Designing a minibinder for a DUF1878 protein

This site on the DUF1878 domain-containing protein of Croceifilum oryzae poses a problem of mixed chemistry. Its helices and loops present oily side chains close to acidic and basic ones, so a binder has to cover nonpolar surface while leaving the nearby charges with water or a suitable partner. All structures and binding effects described here come from computational prediction, and none from experiment.

Target sequence: MEKNVADELSKLRYHMKLMQQIVFNPEKNAFFMSVIDYDISENQVRAILKVMSAFSYRLEKKVDEPSKNDPDPALIQFGISSEELYSDQKPSLDEFSKYLQGIYPKSMNPEYLLKSLKVQSMFTDVCEYLLD

Starting minibinder, 94 residues: EEEKEITVESGDLKVILTLKTEKDGDETTYTLRAIVKDKNGILFKQKVKVKADDGDDDDDDDDDDLILEAVRNIFLNIKFLFGIDLSPVLDLLQ

This is the structural model for those sequences.
């Protein structure tokens, strides 16, 4: 029992290391490298992505409006309410930096994080808008 | 212009994959778009454009390689972020 769990964890770590060397070039995977280098958790990544999604919605205004009152556990745990996040105002880098500080209370450059997302083609239009 | 769309549901998540093909003279542009949704809306977007120039036959294999590379990149990002294995739908994008 214990042997199987420890052996499977060791094998998984080894296989993930090999996949990183074979499939993902660090320069082409700047966001994933930032997640690893800054020890960002899956919950923190989910929150960052949901902030970017909300900014995408606020910039496009073509998709069905999400409910401002629906609680989102992925955001609430970091002090971000849907009502605040889905305001009528255009997003800004200052707003992103505020949310990022709530999600990741350690030092991180918000512009570098946005550039790393752009390297991986994630939310490119939002990244370009905020970095303008 | 052509557009293919595939929807994959995995648990509470819905993945929408779009391949759009646009031709302008000898140039063909492929736009790959991936969206992941949960019950609260979109939580992931990725868009990659691949251009196939010239229309000459000697390098057509390179265009397929570029498209496949972009598809693999999108599928791996979604797998790493959300644990969804999209490899079964690879053939449907052909």
């Amino acid at each position: 029992m214990e042997k199987n769990v420890a052996d499977e964890l060791s094998k998984l770590r080894y296989h993930m290391k090999l996949m990183q060397q074979i499939v993902f070039n660090p320069e082409k995977n700047a966001f994933f490298m930032s997640v690893i280098d800054y020890d960002i958790s899956e919950n923190q990544v989910r929150a960052i992505l949901k902030v970017m999604s909300a900014f995408s919605y606020r910039l496009e205004k073509k998709v069905d409006e999400p409910s401002k009152n629906d609680p989102d556990p992925a955001l609430i745990q970091f002090g971000i309410s849907s009502e605040e996040l889905y305001s009528d105002q255009k997003p800004s880098l200052d707003e992103f930096s505020k949310y990022l500080q709530g999600i990741y209370p350690k030092s991180m450059n918000p512009e570098y994080l946005l550039k790393s997302l752009k390297v991986q083609s994630m939310f490119t239009d939002v990244c370009e808008y905020l970095l303008d | 212009e052509e557009e293919k769309e595939i929807t994959v549901e995995s648990g509470d998540l819905k993945v929408i994959l779009t391949l759009k093909t646009e031709k302008d003279g000898d140039e063909t542009t492929y736009t790959l778009r991936a969206i992941v949704k949960d019950k609260n809306g979109i939580l992931f977007k990725q868009k990659v454009k691949v251009k196939a120039d010239d229309g000459d036959d000697d390098d057509d294999d390179d265009d397929d390689d570029l498209i496949l590379e972009a598809v693999r990149n999108i599928f791996l990002n979604i797998k790493f972020l959300f644990g969804i294995d999209l490899s079964p739908v690879l053939d449907l994008l052909q």

The starting design meets the target mainly through its fourth strand and its helix. On the strand, binder Lys45 pairs its backbone with that of target Phe123. On the helix, binder Asn77, Phe80 and Leu81 gather around target Phe32. Each candidate applies edits to the baseline, the best binder so far.

The first candidate combines Q46E and L81V. In the binder's strand, Gln46 hydrogen-bonds to the backbone of target Gln120 and rests against Ser121, while binder Leu81 sits among target Phe32, Leu49 and Met122. Predicted affinity falls, and the edits are dropped. The model finds no reliable placement; valine may be too short for the patch, or glutamate may fail to replace glutamine as a hydrogen-bond donor.

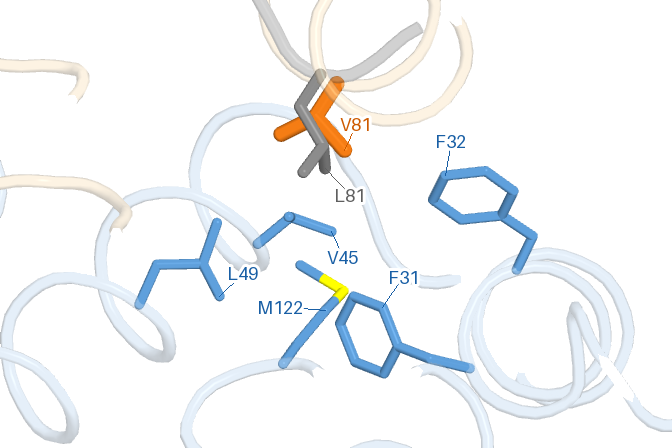
Binder edit L81V, with the old side chain in gray, the new in orange, and target residues including Phe32, Leu49 and Met122 in blue. Here and below, any dashes link polar atoms that lie close in one sampled model; only those that persist from model to model count as bonds in the text.

K45R comes with L81Y, which puts a ring at that same nonpolar patch. Besides lying against target Phe123, binder Lys45 hydrogen-bonds to target Ser56 and forms a salt bridge with Glu60. This candidate is far less likely to bind, by the model, and the baseline stands. Its binding geometry is uncertain. Arginine preserves the charge, so crowding by tyrosine is a plausible cause, though the edits are not separated.

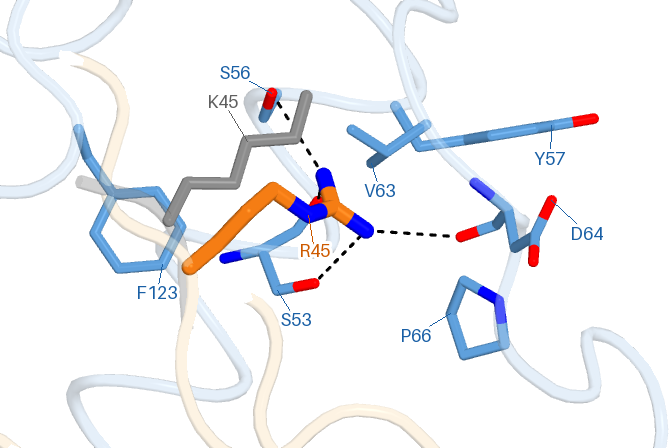
K45R beside target Ser56, Tyr57, Val63 and Phe123.

Next, I42L and Q46Y accompany L81Y. Binder Ile42 makes a backbone hydrogen bond with target Ser53, and the other edits replace the partners of target Gln120 and Phe32. The set is predicted to destabilize the complex severely and is discarded. No dependable arrangement emerges, possibly because the tyrosines need more room than the interface offers.

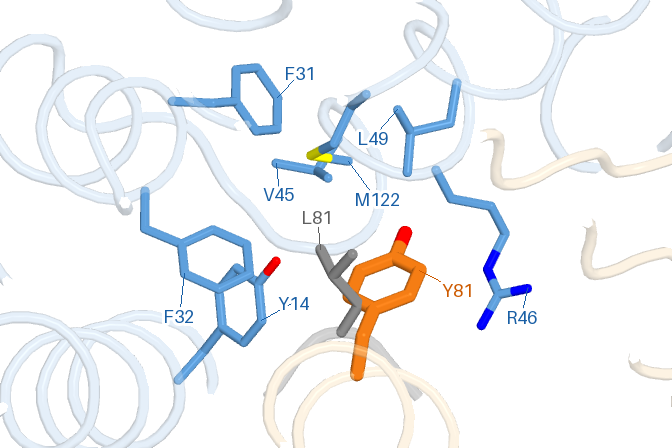
L81Y among target Phe32, Val45, Leu49 and Met122.

K45A removes the binder side chain that reaches target Ser56 and Glu60, while F82Y adds a hydroxyl to a helix residue touching target Leu49. The model rates binding as less likely, so neither is kept. It cannot place the binder with confidence, leaving both the lost strand contacts and a hydroxyl against nonpolar surface as possible explanations.

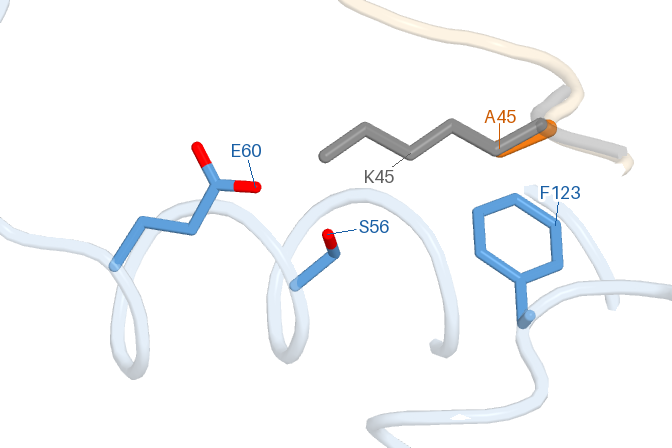
K45A with target Ser56, Glu60 and Phe123.

Another candidate pairs F44E with L76F. The binder's Phe44, on the strand, leans on target Met122, whereas its Leu76, on the helix, has no consistent partner. Predicted affinity drops and the baseline is retained. There is no trustworthy structure to inspect, but placing a charge beside methionine could carry a cost in lost hydration.

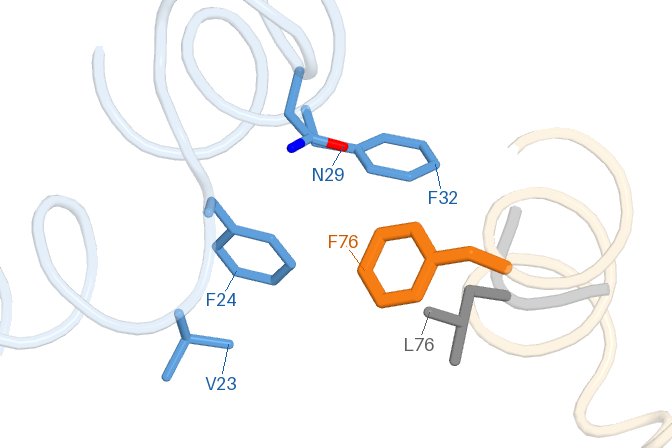
L76F near target Val23, Phe24, Asn29 and Phe32.

F44I, K45Y and L76I alter the strand residues facing target Met122, Glu60 and Phe123, along with that unengaged helix position. Together they are predicted to destabilize the complex greatly, and all are set aside. The binder has no well-defined position; reshaping adjacent side chains may disturb the strand's backbone pairing.

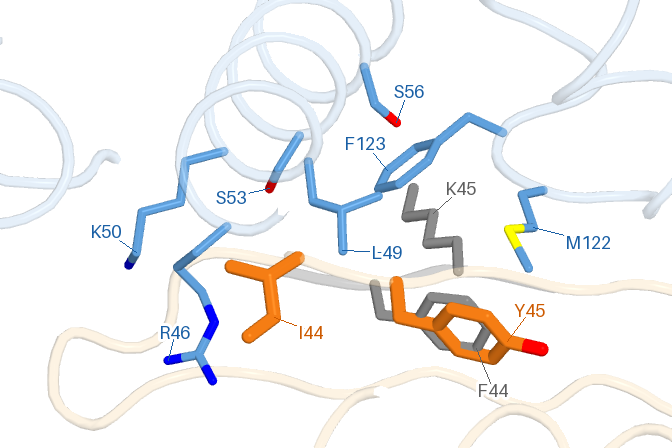
K45Y and F44I laid onto the earlier design's pose, near target Leu49, Ser56, Met122 and Phe123.

N40Y changes a binder loop residue resting on target Asp72, and K47E reverses the charge of a strand residue that grazes target Ser121. Predicted affinity rises, and this candidate becomes the baseline. Binder Tyr40 spreads across target Asp70, Pro71, Asp72 and Pro73, while binder Glu47 still only brushes Ser121. Elsewhere, binder Lys45 gains a salt bridge with target Asp125, and binder Phe82 leaves target Leu49. Aromatic rings stack well on proline, making tyrosine an appealing explanation, although the charge reversal may also contribute.

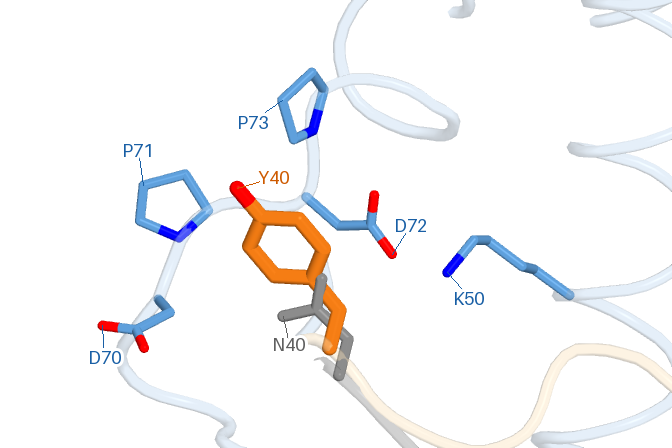
N40Y alongside target Asp70, Pro71, Asp72 and Pro73.

On this baseline, V48L enlarges a strand residue at the fringe of target Ser121, and L81E replaces the leucine among target Phe32, Leu49 and Met122. Binding becomes much less likely in the model, and the pair is rejected. No convincing complex forms, probably because a carboxylate is costly to bury among oily side chains.

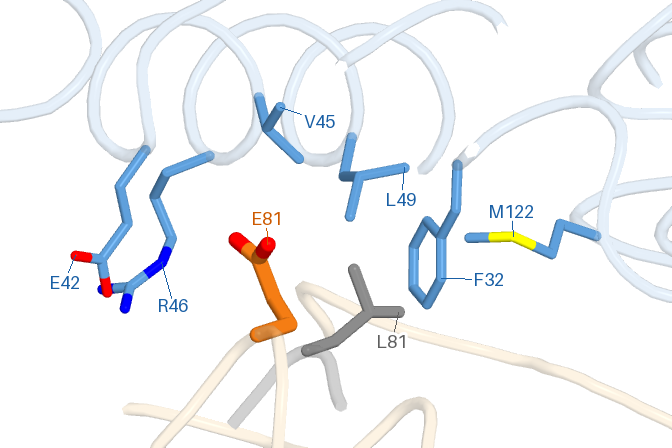
L81E with target Phe32, Glu42, Leu49 and Met122.

I42H, F44M and E47Y all lie on the binder's strand, where the old residues respectively bond to target Ser53, lean on Met122 and skim Ser121. Predicted affinity falls steeply, so the baseline holds. Without a reliable bound structure, the contacts cannot explain the loss.

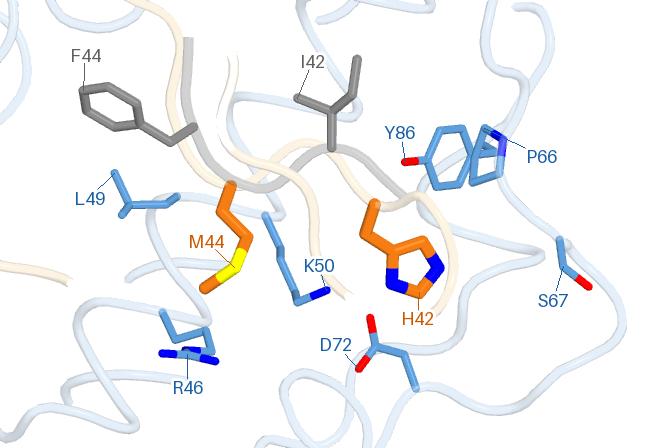
I42H and F44M superimposed on the earlier design's pose, with target Leu49, Lys50, Pro66 and Asp72.

F44N alone exchanges the binder ring lying on target Met122 for a small amide. The edit is predicted to stabilize the complex and is carried forward. Binder Asn44 makes only glancing contact with target Leu49, Met122 and Phe123. The backbone of target Gln120 now hydrogen-bonds to binder Asn77 in place of binder Gln46, and binder Phe82 returns to target Leu49. A smaller, neutral residue may let the helix settle differently. Glutamate, isoleucine and methionine came with other edits, so their individual effects here remain unknown.

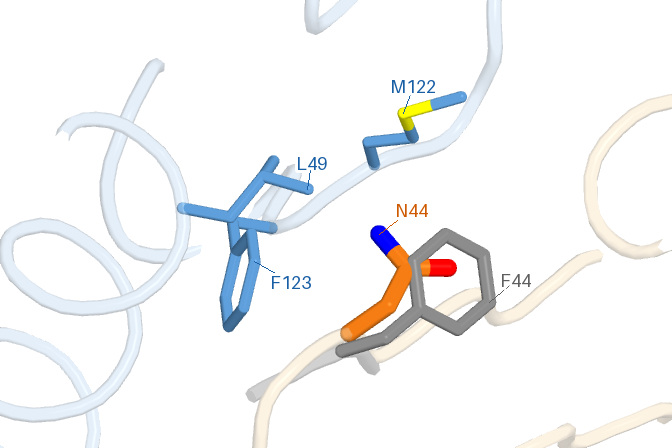
F44N near target Leu49, Met122 and Phe123.

The next candidate carries I42V, L43A and K45E. Binder Ile42 contacts target Ser53, binder Leu43 lies against target Arg46 and Lys50, and binder Lys45 bridges to target Glu60 and Asp125. By the model it is more likely to bind, and all three edits enter the baseline. Binder Val42 keeps target Ser53 and adds Val63, while binder Ala43 scarcely reaches the target. Binder Glu45 gives up the salt bridges and the bond to target Ser56, but lies against target Val63 and Phe123, retaining the backbone pairing and adding a hydrogen bond to the Phe123 backbone.

Nearby, binder Gln46 gains contact with target Met122, and target Leu49 engages binder Leu81 while losing Phe82. Binder Glu47 ends up near the like charge of target Asp125. A better strand fit may outweigh the electrostatic costs, but no single edit can be credited.

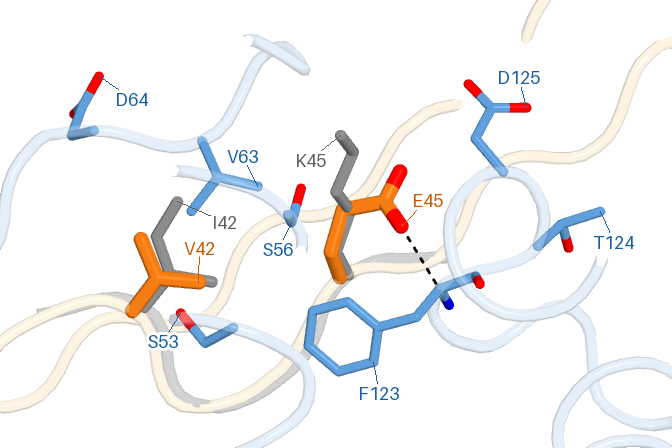
K45E and I42V with target Ser53, Val63, Phe123 and Asp125.

Y30H changes a residue on the binder's third strand that has no lasting target contact. Predicted affinity is essentially unchanged, and the edit is not adopted. Histidine finds no partner either, which likely explains the indifference.

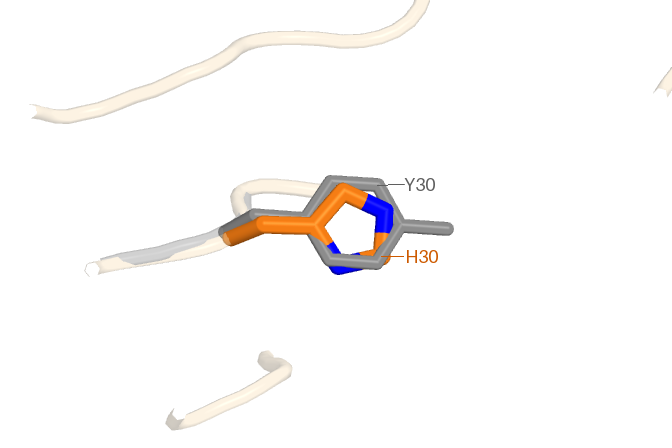
Y30H, with no target residue near enough to draw.

L76S in the helix and Q94L at the binder's end both replace residues that lack a regular target partner. Binding is about as likely as before, by the model, and the baseline stays. Neither new residue engages the target, suggesting that polarity here matters little to the interface.

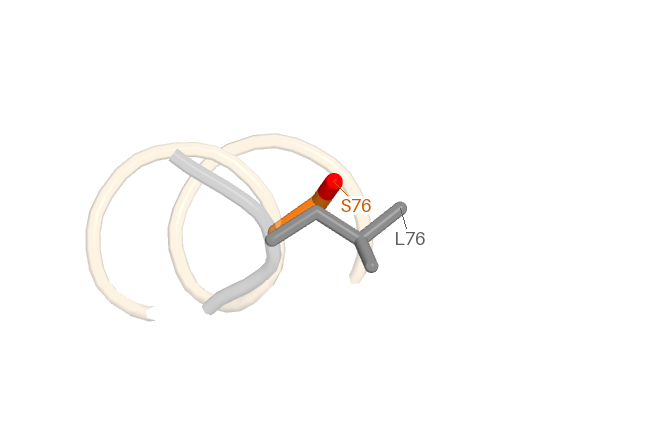
L76S, with no target residue within drawing range.

L81E is now paired with F82I. Binder Leu81 occupies the patch of target Phe32, Leu49 and Met122, while binder Phe82 has no persistent contact. A large fall in predicted affinity rules the pair out. Binder Glu81 only skims target Phe32, Glu42 and Leu49, although binder Asn44 gains contact with target Leu49 and binder Phe80 with target Val23. The likely cost is lost nonpolar packing, perhaps compounded by bringing two acids together.

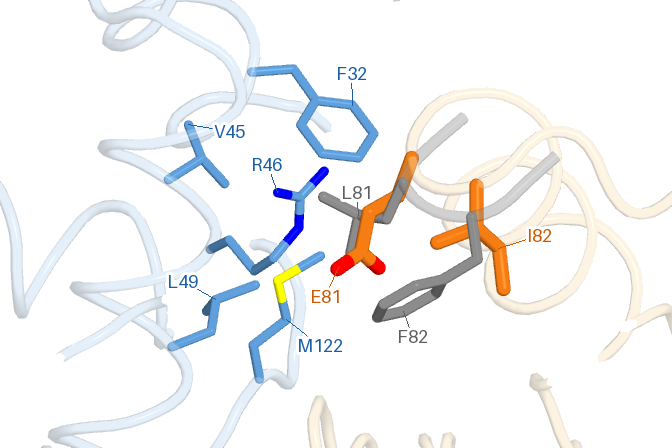
L81E and F82I near target Phe32, Val45, Leu49 and Met122.

K23R swaps one basic residue for another on the binder's second strand, where lysine makes no sustained contact. The predicted stability of the complex hardly moves, so lysine remains. Arginine also stays clear of the target, apparently too distant to matter.

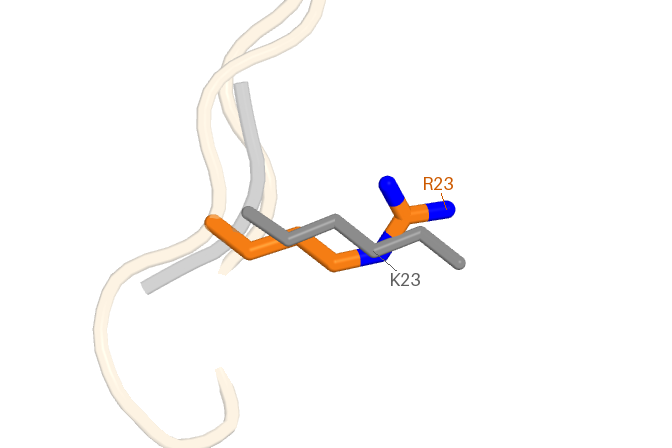
K23R, with no target residue close enough to appear.

Y40H, A43K and N44S come together. Binder Tyr40 covers the target stretch from Asp70 to Pro73 and pairs its backbone with target Ser67; binder Ala43 and Asn44 lightly touch the area around target Leu49. The edits are predicted to destabilize the complex strongly and are not retained. Binder His40 makes a backbone hydrogen bond with target Lys50 but covers only Asp72 and Pro73. Binder Lys43 bridges to target Asp72, and binder Ser44 grazes target Phe123.

The binder also loses the salt bridge from its Asp38 to target Lys50, the added bond from its Glu45 to target Phe123, and the contact of its Gln46 with target Met122. The new charge pair seems poor compensation for reduced loop coverage and a looser strand.

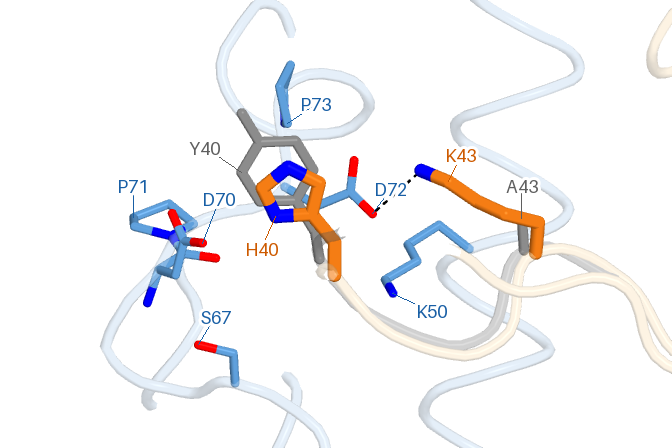
Y40H and A43K beside target Lys50, Ser67, Asp72 and Pro73.

D38A, E45L and L81Y replace, in turn, the binder's salt-bridge partner for target Lys50, its residue bonded to target Phe123, and its leucine against target Phe32. The model makes this candidate much less likely to bind, and the baseline is kept. Its placement is unresolved, so lost polar bonds and crowding by tyrosine are both plausible causes.

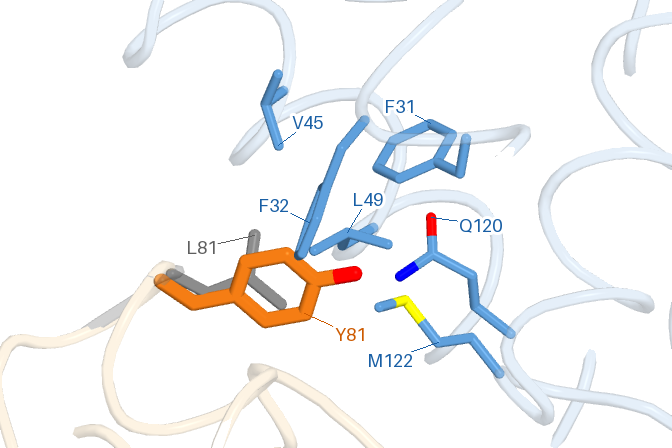
L81Y overlaid on the earlier design's pose, among target Phe32, Val45, Leu49 and Met122.

Another set comprises A43D, E45K and F80Y. Binder Ala43 hardly meets target Leu49 and Lys50, binder Glu45 rests on target Val63 and Phe123, and binder Phe80 lies against target Phe24 and Phe32. Predicted affinity declines, and the edits are left behind. Binder Asp43 forms salt bridges with target Arg46 and Lys50, and binder Lys45 recovers target Ser56, Glu60 and Asp125. The like-charge approach of binder Glu47 also disappears. Binder Tyr80 keeps target Phe32 but trades Phe24 for Lys17 and Gln21. Salt bridges compete with water and may not repay the lost packing on target Val63 and Phe24.

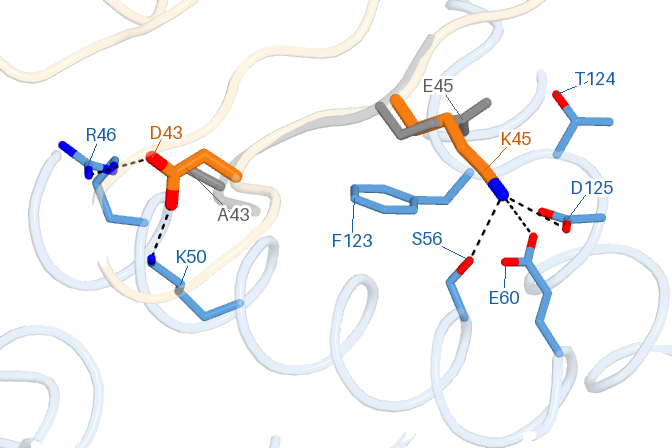
E45K and A43D with target Arg46, Lys50, Glu60 and Asp125.

V42N and Q46R change the binder valine lying on target Ser53 and Val63 and the glutamine lying on target Ser121 and Met122. Predicted affinity falls sharply, and neither edit is taken up. The model settles on no clear complex; asparagine may forfeit nonpolar contact, while arginine may be too long for its site.

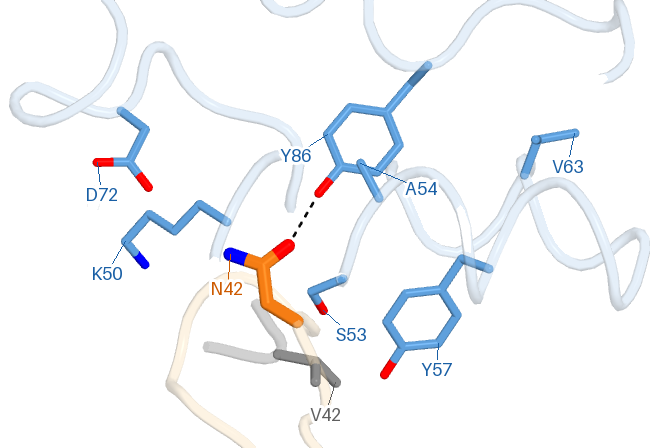
V42N near target Lys50, Ser53, Tyr57 and Val63.

The best design overall carries N40Y, I42V, L43A, F44N, K45E and K47E. By the model it is far more likely to bind than the starting design, and its interface is predicted with confidence.

Final sequence: EEEKEITVESGDLKVILTLKTEKDGDETTYTLRAIVKDKYGVANEQEVKVKADDGDDDDDDDDDDLILEAVRNIFLNIKFLFGIDLSPVLDLLQ

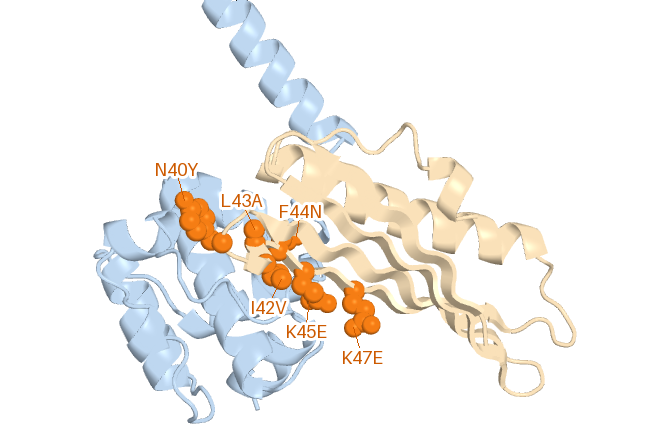
The whole final complex, with the target in pale blue, the binder in pale orange, and side chains that differ from the start as orange spheres.

The predictions favor a binder whose strand pairs with the target's backbone while its helix covers the nonpolar patch. Binder Glu45 and Glu47 pair with target Phe123 and Ser121. Around them, the favored binder combination has a compact nonpolar residue at 42, a small one at 43, and neutral amides at 44 and 46, although only Asn44 shows a predicted gain on its own. On the helix, binder Asn77, Phe80 and Leu81 cover target Phe24, Phe32, Leu49 and Met122, with the asparagine also bonding to target Gln120. In the loop, binder Tyr40 offers a broad ring to target Pro71 and Pro73. Binder Lys37, Asp38 and Glu69 add salt bridges to target Asp64, Lys50 and Lys28, respectively.

The predictions argue against shortening, enlarging or charging binder Leu81, since every candidate that does so fares worse, though always with other edits present. They also discourage trading packing for extra salt bridges, and show little to gain from the edits tried at binder positions 23, 30, 76 and 94.